# Mutating a nanobody against a bacterial cupin

The starting design was a nanobody modelled against a bacterial Cupin 2 conserved barrel domain-containing protein. It sat mainly on the target's loops, with CDR3 reaching across to the neighbouring strands. Every judgement of binding here came from a prediction of the interface, so structures and outcomes alike were computed rather than measured.

Target sequence: MIITRLYNDEKGESHFTDIEVEIFDSGNIGKLSEKFPVNEIIFRETSGDYYYDFHNAPQRQFIILLEGEIQIETSLGEVRNFKAGEVLLVEDTEGKGHKTKSVDGKLRRSIFVTLGDNDVKIE

Starting nanobody: QVQLQESGGGLVQAGGSLRLSCAASGSISSIHRMGWYRQAPGKQRELVAAIYSKGSTFYANSVKGRFTISRDNAANTVYLQMNSLKPEDTAVYYCNVMLIIGGPYIEQYWGQGTQVTVSS

A model of the two together, with the target as the first chain:
Amino acid sequence: MIITRLYNDEKGESHFTDIEVEIFDSGNIGKLSEKFPVNEIIFRETSGDYYYDFHNAPQRQFIILLEGEIQIETSLGEVRNFKAGEVLLVEDTEGKGHKTKSVDGKLRRSIFVTLGDNDVKIE
Amino acid sequence: QVQLQESGGGLVQAGGSLRLSCAASGSISSIHRMGWYRQAPGKQRELVAAIYSKGSTFYANSVKGRFTISRDNAANTVYLQMNSLKPEDTAVYYCNVMLIIGGPYIEQYWGQGTQVTVSS
């Protein structure tokens, strides 16, 4: 299962990378990943005209998009759009950060799953 | 809700030093980052230095070894010690504070800016 990771390098620039979350055959229940410890789940609605200039992620967190489309721009100007059904791992907690804006004028619905102090690798 | 008071800018000869300070007041919640940006005429605003709640720091390559960022947590004040100043450091310097709001959110506040002019 492919998810998008947003992170900062040691020079403070933010970047996208795609990561594969390994899923394993688990018989009749389908394919499952390893368990990842998490901290909190937060439900969010955001207006369709949302824009936020360069900012950090406050912590390592997943963003699960349920409805709406957003655009994220990195510090070096790379732009990606994300829509319903996509999962992001946002980890640019230091450095120059990223921009986020709504791009379809519709209400955005999303779930945040925070990693807190968990030192877990998502690979 | 948060006000930033900057001070310490001015005119200085190349090789000189200045110390910027920025005091944050108002509804101060969980601070993620305090930092300094600069913008010279006709150029994009750039992040110069930052100090994070965990104590880590960031410096732009152009200022490493010359600038030192520090924080007084009790006073919610961030400082930028600028040594060995060069004419290319001439810019308006802006204080920036990032607060964590409701777990997944960052809220930002900006100072009005203080001019730093380095003469050759």

Numbering runs sequentially along each chain and follows no antibody scheme. In CDR1, binder His32 lay against target Asn56, Pro58 and Thr93. In CDR2, binder Tyr52 and Ser56 met target Glu94, while binder Phe58 covered target Gly12. Framework Leu47 rested on target Lys96. CDR3 made the remaining contacts, touching the target loop between Tyr52 and Gln59 and placing binder Pro104 and Tyr105 by target Ile42, Arg44 and Phe112. Both chains have a tyrosine at position 52.

## Tyr52 to Asn and Pro104 to Val

Carrying Tyr52 to Asn and Pro104 to Val, the binder was predicted to attach far less firmly. Binder Tyr52 had leaned on target Glu94 and hydrogen-bonded to the Gly95 backbone. Binder Pro104 had nestled against target Ile42 and Phe112, its backbone bonded to Gln61. The double mutant could not be placed reliably, and this step alone could not apportion the loss. The starting sequence remained the working design.

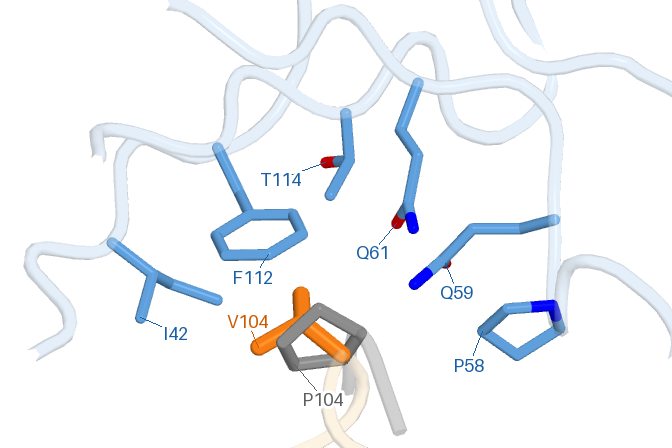
Binder Pro104 to Val, with the old side chain gray, the new one orange, and target residues including Ile42, Gln61 and Phe112 blue. Throughout, dashed lines are the polar contacts of just the one model drawn; the text counts only contacts that most of the models share.

## Tyr52 to Asn

With only Tyr52 to Asn in place, the binder fell far below the working design in predicted binding. Again there was no trustworthy pose to inspect. This mutation was thus enough for a large loss, which left the effect of valine at binder position 104 unknown. Asparagine can form hydrogen bonds, but it probably lacked the reach and broad face that the ring had offered target Glu94.

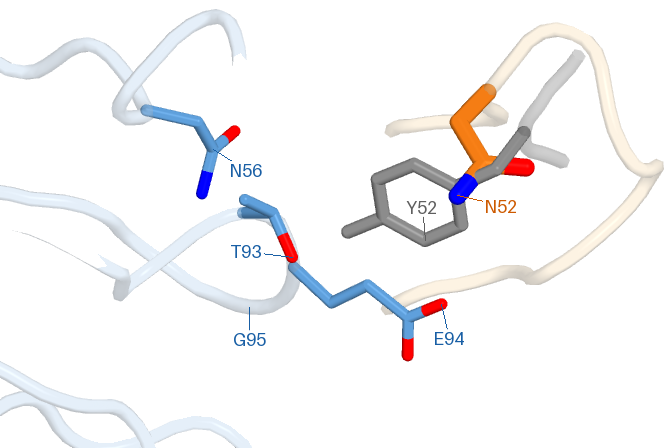
Binder Tyr52 to Asn beside target Asn56, Thr93, Glu94 and Gly95.

## Ile106 to Met

With Ile106 to Met, the binder plausibly bound less well, going by the prediction. Methionine kept the backbone hydrogen bond to target Tyr52 and the contact with Pro58, and also reached Asn56. However, the backbone of binder Pro104 lost its bond to target Gln61. The longer, unbranched side chain may have shifted CDR3, and it was not kept.

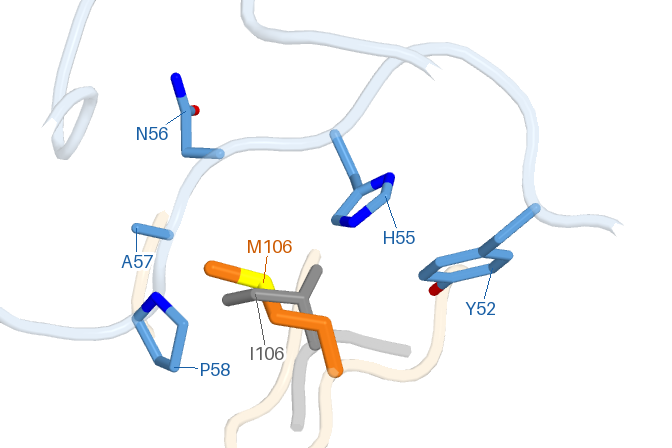
Binder Ile106 to Met among target Tyr52, His55, Asn56 and Pro58.

## Met98 to Glu

Once the binder acquired Met98 to Glu, the complex was expected to be more stable. At the base of CDR3, methionine had lain against target His55 and Asn56, which glutamate only grazed. Meanwhile binder Arg33 gained a hydrogen bond to target Asn56. The benefit may have been indirect, with a carboxylate suiting these polar surroundings and helping to orient the arginine. Glu98 entered the working design.

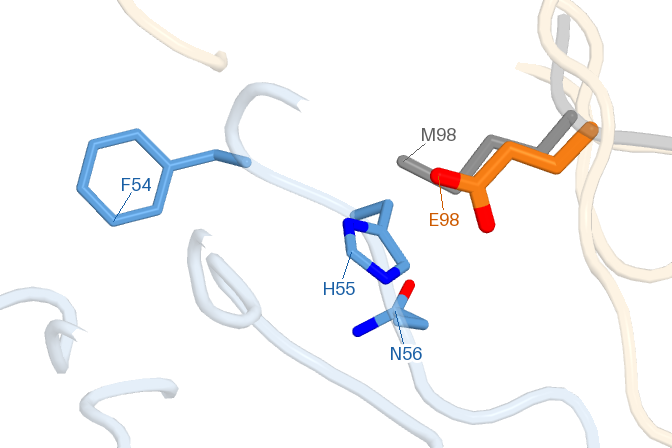
Binder Met98 to Glu next to target Phe54, His55 and Asn56.

## Ser56 to Asp

With Ser56 to Asp, the modelled complex seemed much more loosely bound. The serine in CDR2 had hydrogen-bonded to target Glu94, whereas aspartate put a negative charge close to that same carboxylate. Exchanging a hydrogen-bond donor for a repelling charge was the likely cause, and serine stayed.

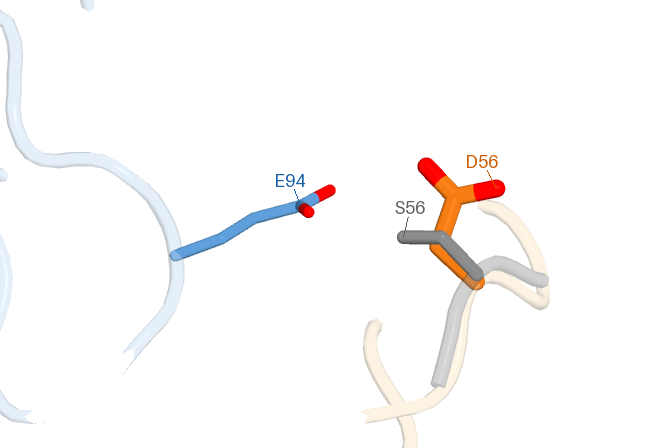
Binder Ser56 to Asp facing target Glu94.

## Tyr105 to Arg

Carrying Tyr105 to Arg, the binder was predicted to attach about as firmly as before. Tyrosine had rested against target Arg44, and arginine did so too, despite bringing two positive charges together. Flat guanidinium groups can stack, which may have offset the repulsion. The working design retained tyrosine.

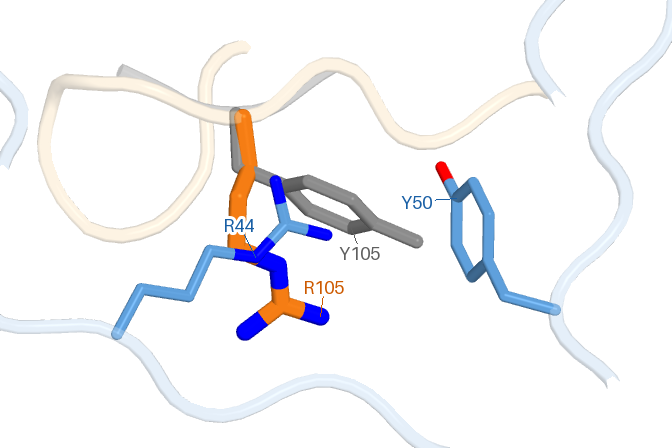
Binder Tyr105 to Arg with target Arg44 and Tyr50.

## Tyr52 to Ser and Gly103 to Ala

With Tyr52 to Ser and Gly103 to Ala in place, the binder greatly underperformed the working design in the prediction. No dependable placement emerged. Serine removed the ring that had met target Glu94, while alanine added a methyl where the CDR3 backbone had bonded to target Gln59. The earlier asparagine result made the missing ring a reasonable suspect, but neither mutation was tried alone.

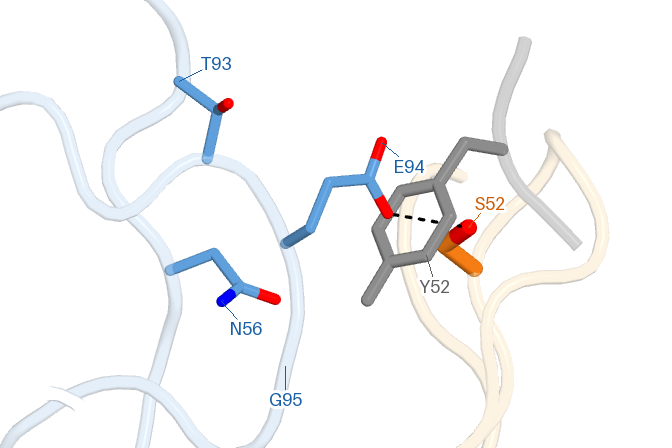
Binder Tyr52 to Ser near target Thr93, Glu94 and Gly95.

## Pro104 to His

Pro104 to His plausibly weakened binding, as modelled, and was set aside. Histidine still touched target Ile42, but gave up proline's contact with Phe112 and the backbone bond to Gln61. Next door, binder Tyr105 came away from target Arg44. A larger, polar ring apparently fitted this hydrophobic patch poorly and disturbed its neighbour as well.

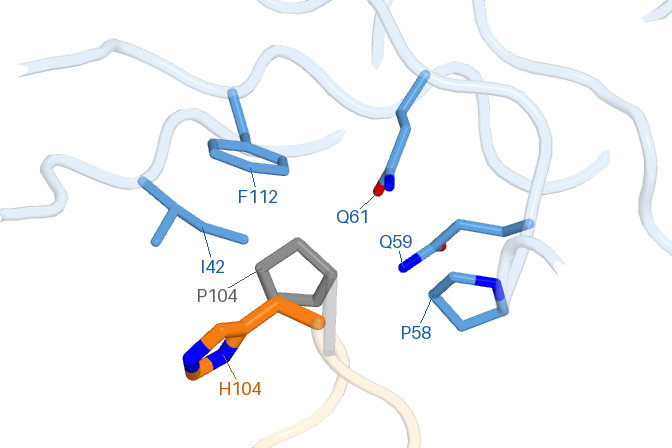
Binder Pro104 to His with target Ile42, Gln61 and Phe112.

## Tyr52 to Phe

When the binder took on Tyr52 to Phe, the complex was computed to be about as stable as before. Phenylalanine still lay against target Glu94. The hydrogen bond to the target Gly95 backbone disappeared, as did one from binder Arg33 to the same residue. Set beside the asparagine result, this suggested that the ring mattered much more than the hydroxyl. Tyrosine remained in the working design.

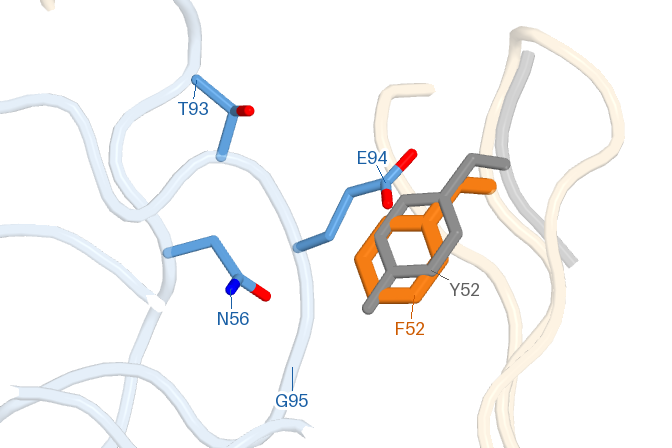
Binder Tyr52 to Phe alongside target Thr93, Glu94 and Gly95.

## Arg33 to Lys and Ile106 to Thr

With Arg33 to Lys and Ile106 to Thr, the predicted complex seemed more tightly bound. In CDR1, arginine had hydrogen-bonded to target Asn56 and the Gly95 backbone, while lysine merely brushed Asn56. Threonine lost isoleucine's contact with target His55, but kept Pro58 and the backbone bond to target Tyr52, and added a further hydrogen bond to that tyrosine.

Elsewhere, binder Leu47 reached target Gly95 and binder Phe58 reached target Lys11, though the backbone of binder Gln108 lost its bond to target Tyr52. Threonine offers a hydroxyl while preserving isoleucine's branching, which may have suited this partly polar site, but the gain could only be assigned to the pair. Both mutations were carried forward.

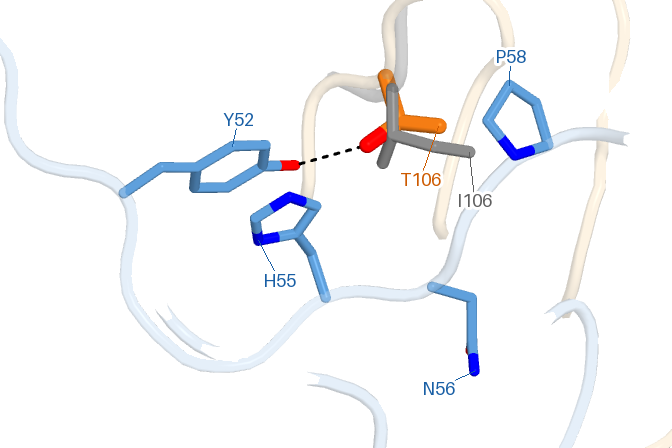
Binder Ile106 to Thr amid target Tyr52, His55, Asn56 and Pro58.

## Gly102 to Ile and Thr106 to Trp

Carrying Gly102 to Ile and Thr106 to Trp, the binder was expected to hold the target far less firmly, and neither was kept. Its position on the target became uncertain. Tryptophan may have been too bulky for threonine's place by target Tyr52 and Pro58. Binder Gly102 had made no consistent contact, but glycine can permit turns that isoleucine resists, so either mutation could have upset CDR3.

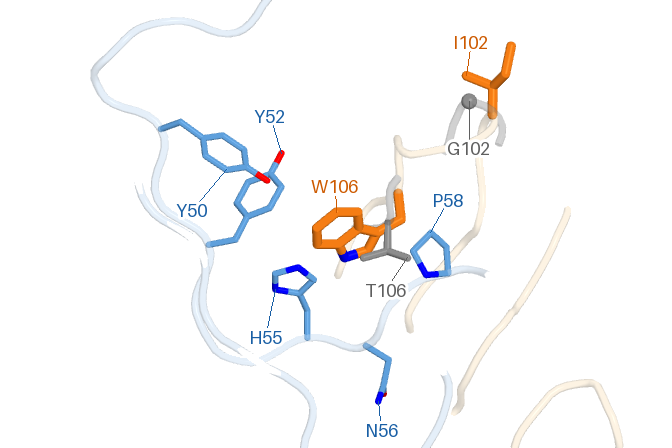
Binder Thr106 to Trp and Gly102 to Ile with target Tyr50, Tyr52, His55, Asn56 and Pro58.

## Glu98 to Gly

With Glu98 to Gly in place, the binder trailed the working design by a wide margin in predicted binding. By this stage the glutamate was hydrogen-bonded to the backbone of target Asn56, and glycine made no lasting contact. Binder Thr106 lost its side-chain bond to target Tyr52 and gained one to the Asn56 backbone. Binder Gln108 traded its bond to target Phe54 for one to target Tyr52. Glutamate, which stayed, may have been holding this stretch of CDR3 in register.

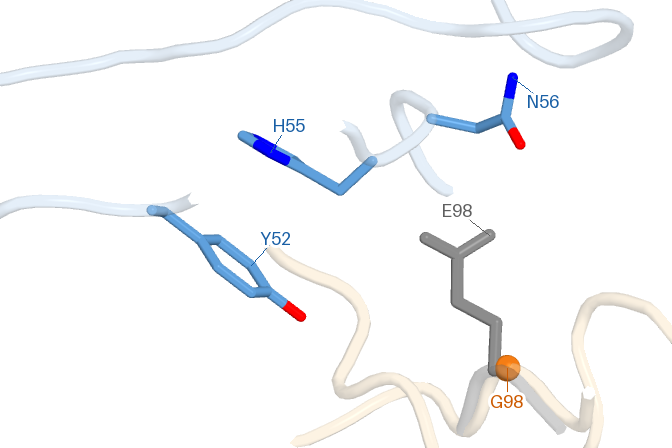
Binder Glu98 to Gly near target Tyr52, His55 and Asn56.

## Gly103 to Ser and Pro104 to Ala

With Gly103 to Ser and Pro104 to Ala, the modelled binder plausibly bound about equally well. Serine preserved the backbone bond to target Gln59 and added side-chain bonds to Glu40 and Gln59. Alanine held on to target Gln61 and Phe112 but no longer reached Ile42. New polar contacts may have balanced the reduced packing. The pair was not adopted, though it showed that neither glycine nor proline was indispensable here.

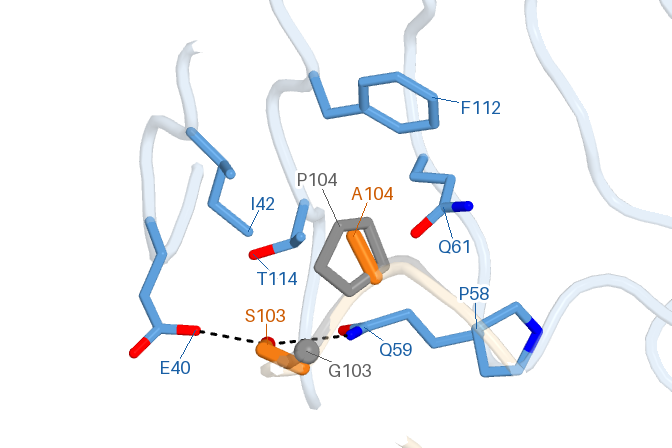
Binder Gly103 to Ser and Pro104 to Ala beside target Glu40, Ile42, Gln59, Gln61 and Phe112.

## Lys33 to Ala and Phe58 to Trp

Given Lys33 to Ala and Phe58 to Trp, the complex was predicted to be far less stable. Alanine lost lysine's faint contact with target Asn56, and tryptophan covered target Lys11 and Gly12 as phenylalanine had. Larger changes came at a distance: binder Thr106 lost its hydrogen bonds to target Tyr52, and binder Gln108 stopped packing against it. New contacts, including a salt bridge from binder Lys54 to target Glu94, did not compensate. The binder may have shifted as a whole through either mutation, and both were dropped.

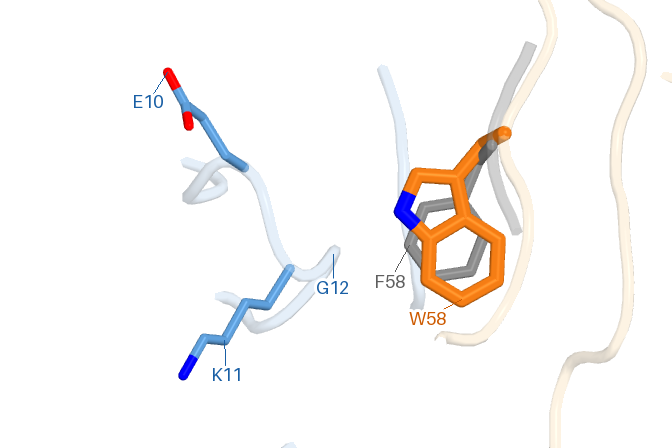
Binder Phe58 to Trp by target Glu10, Lys11 and Gly12.

## His32 to Thr

With His32 to Thr, the computed complex looked far more loosely bound. Histidine had spanned target Pro58 and Thr93, hydrogen-bonding to the latter's backbone, whereas threonine scarcely reached Pro58. The shorter side chain probably could not bridge these two target loops, and histidine was retained.

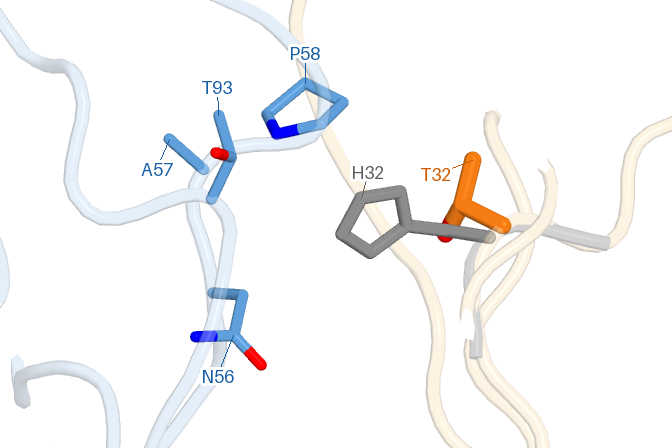
Binder His32 to Thr with target Asn56, Ala57, Pro58 and Thr93.

## Lys33 to Pro

Carrying Lys33 to Pro, the binder was predicted to attach much less firmly, so lysine stayed. No reliable pose was found, and lysine's slight contact with target Asn56 hardly explained so large a loss. Proline removes a backbone hydrogen-bond donor and restricts the chain, so it may have distorted CDR1 beside binder His32.

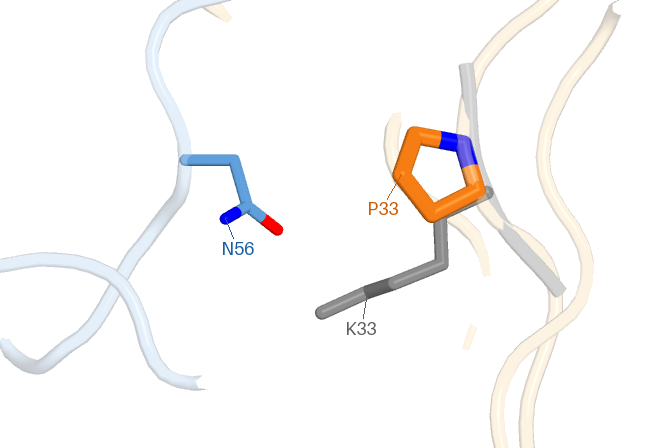
Binder Lys33 to Pro near target Asn56.

## Tyr52 to Ile and Pro104 to Ile

With Tyr52 to Ile and Pro104 to Ile in place, predicted binding fell far short of the working design. Binder Ile52 still touched target Glu94, without the Gly95 bond, and binder Ile104 reproduced proline's contacts. Yet binder Thr106 and Gln108 lost their hold on target Tyr52, with Thr106 turning to the target Asn56 backbone and binder Tyr105 meeting that tyrosine instead. Either the missing aromatic ring or the rearranged CDR3 could have been responsible, and the mutations were not separated.

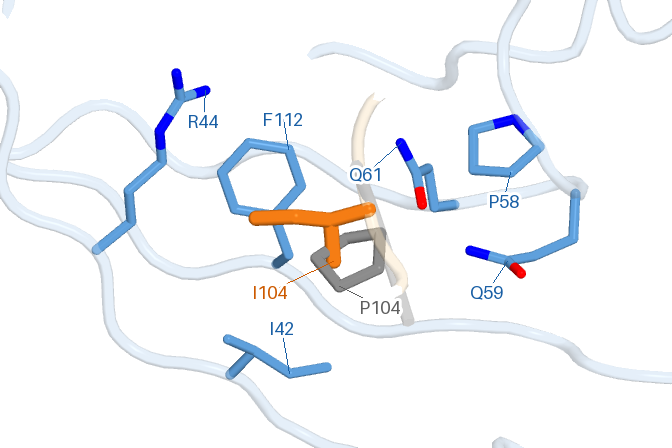
Binder Pro104 to Ile among target Ile42, Arg44, Gln61 and Phe112.

## Tyr105 to Phe

With Tyr105 to Phe, the prediction pointed to better binding. Tyrosine had packed only against target Arg44, while phenylalanine also engaged Ile42 and Phe112. Binder Pro104 gained contact with target Thr114, and binder His32 gained a hydrogen bond to the target Pro58 backbone. Removing the hydroxyl probably let the ring settle into the hydrophobic patch without burying a polar group. This mutation was kept.

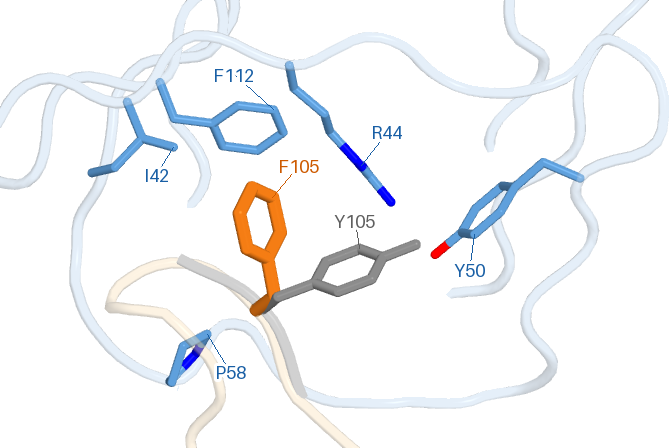
Binder Tyr105 to Phe with target Ile42, Arg44, Tyr50, Pro58 and Phe112.

## Arg33 to Lys, Met98 to Glu, Tyr105 to Phe and Ile106 to Thr together

The best design carried these four mutations. It was predicted to bind far better than the starting nanobody, and its interface was modelled with confidence.

Final nanobody: QVQLQESGGGLVQAGGSLRLSCAASGSISSIHKMGWYRQAPGKQRELVAAIYSKGSTFYANSVKGRFTISRDNAANTVYLQMNSLKPEDTAVYYCNVELIIGGPFTEQYWGQGTQVTVSS

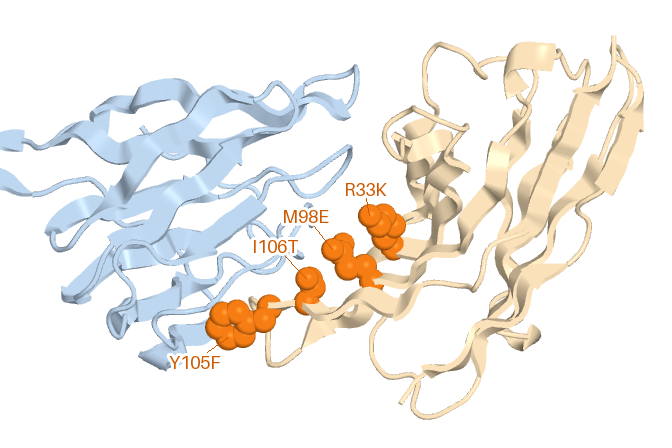
The whole final complex, with the target pale blue, the binder pale orange and the side chains that differ from the start as orange spheres.

On the target's strands, the predictions favored a compact residue at binder position 104 and phenylalanine at 105, together covering target Ile42, Arg44 and Phe112. Along the target loop from Tyr52 to Pro58, they favored polar partners: binder Glu98 for the target Asn56 backbone, and binder Thr106, introduced together with Lys33, for target Tyr52. Around target Thr93 and Glu94, they favored binder His32, an aromatic ring at binder position 52, either tyrosine or phenylalanine, and a small hydrogen-bond donor at binder position 56.

In the binder, the predictions argued against threonine at 32, proline at 33, asparagine at 52, a negative charge at 56, glycine at 98, histidine at 104 and methionine at 106. Tryptophan at 58 or 106 was suspect, though each appeared only alongside another mutation. Overall, they favored a binder that laid hydrophobic rings on the target's strands while preserving its packing and hydrogen bonds along the loops.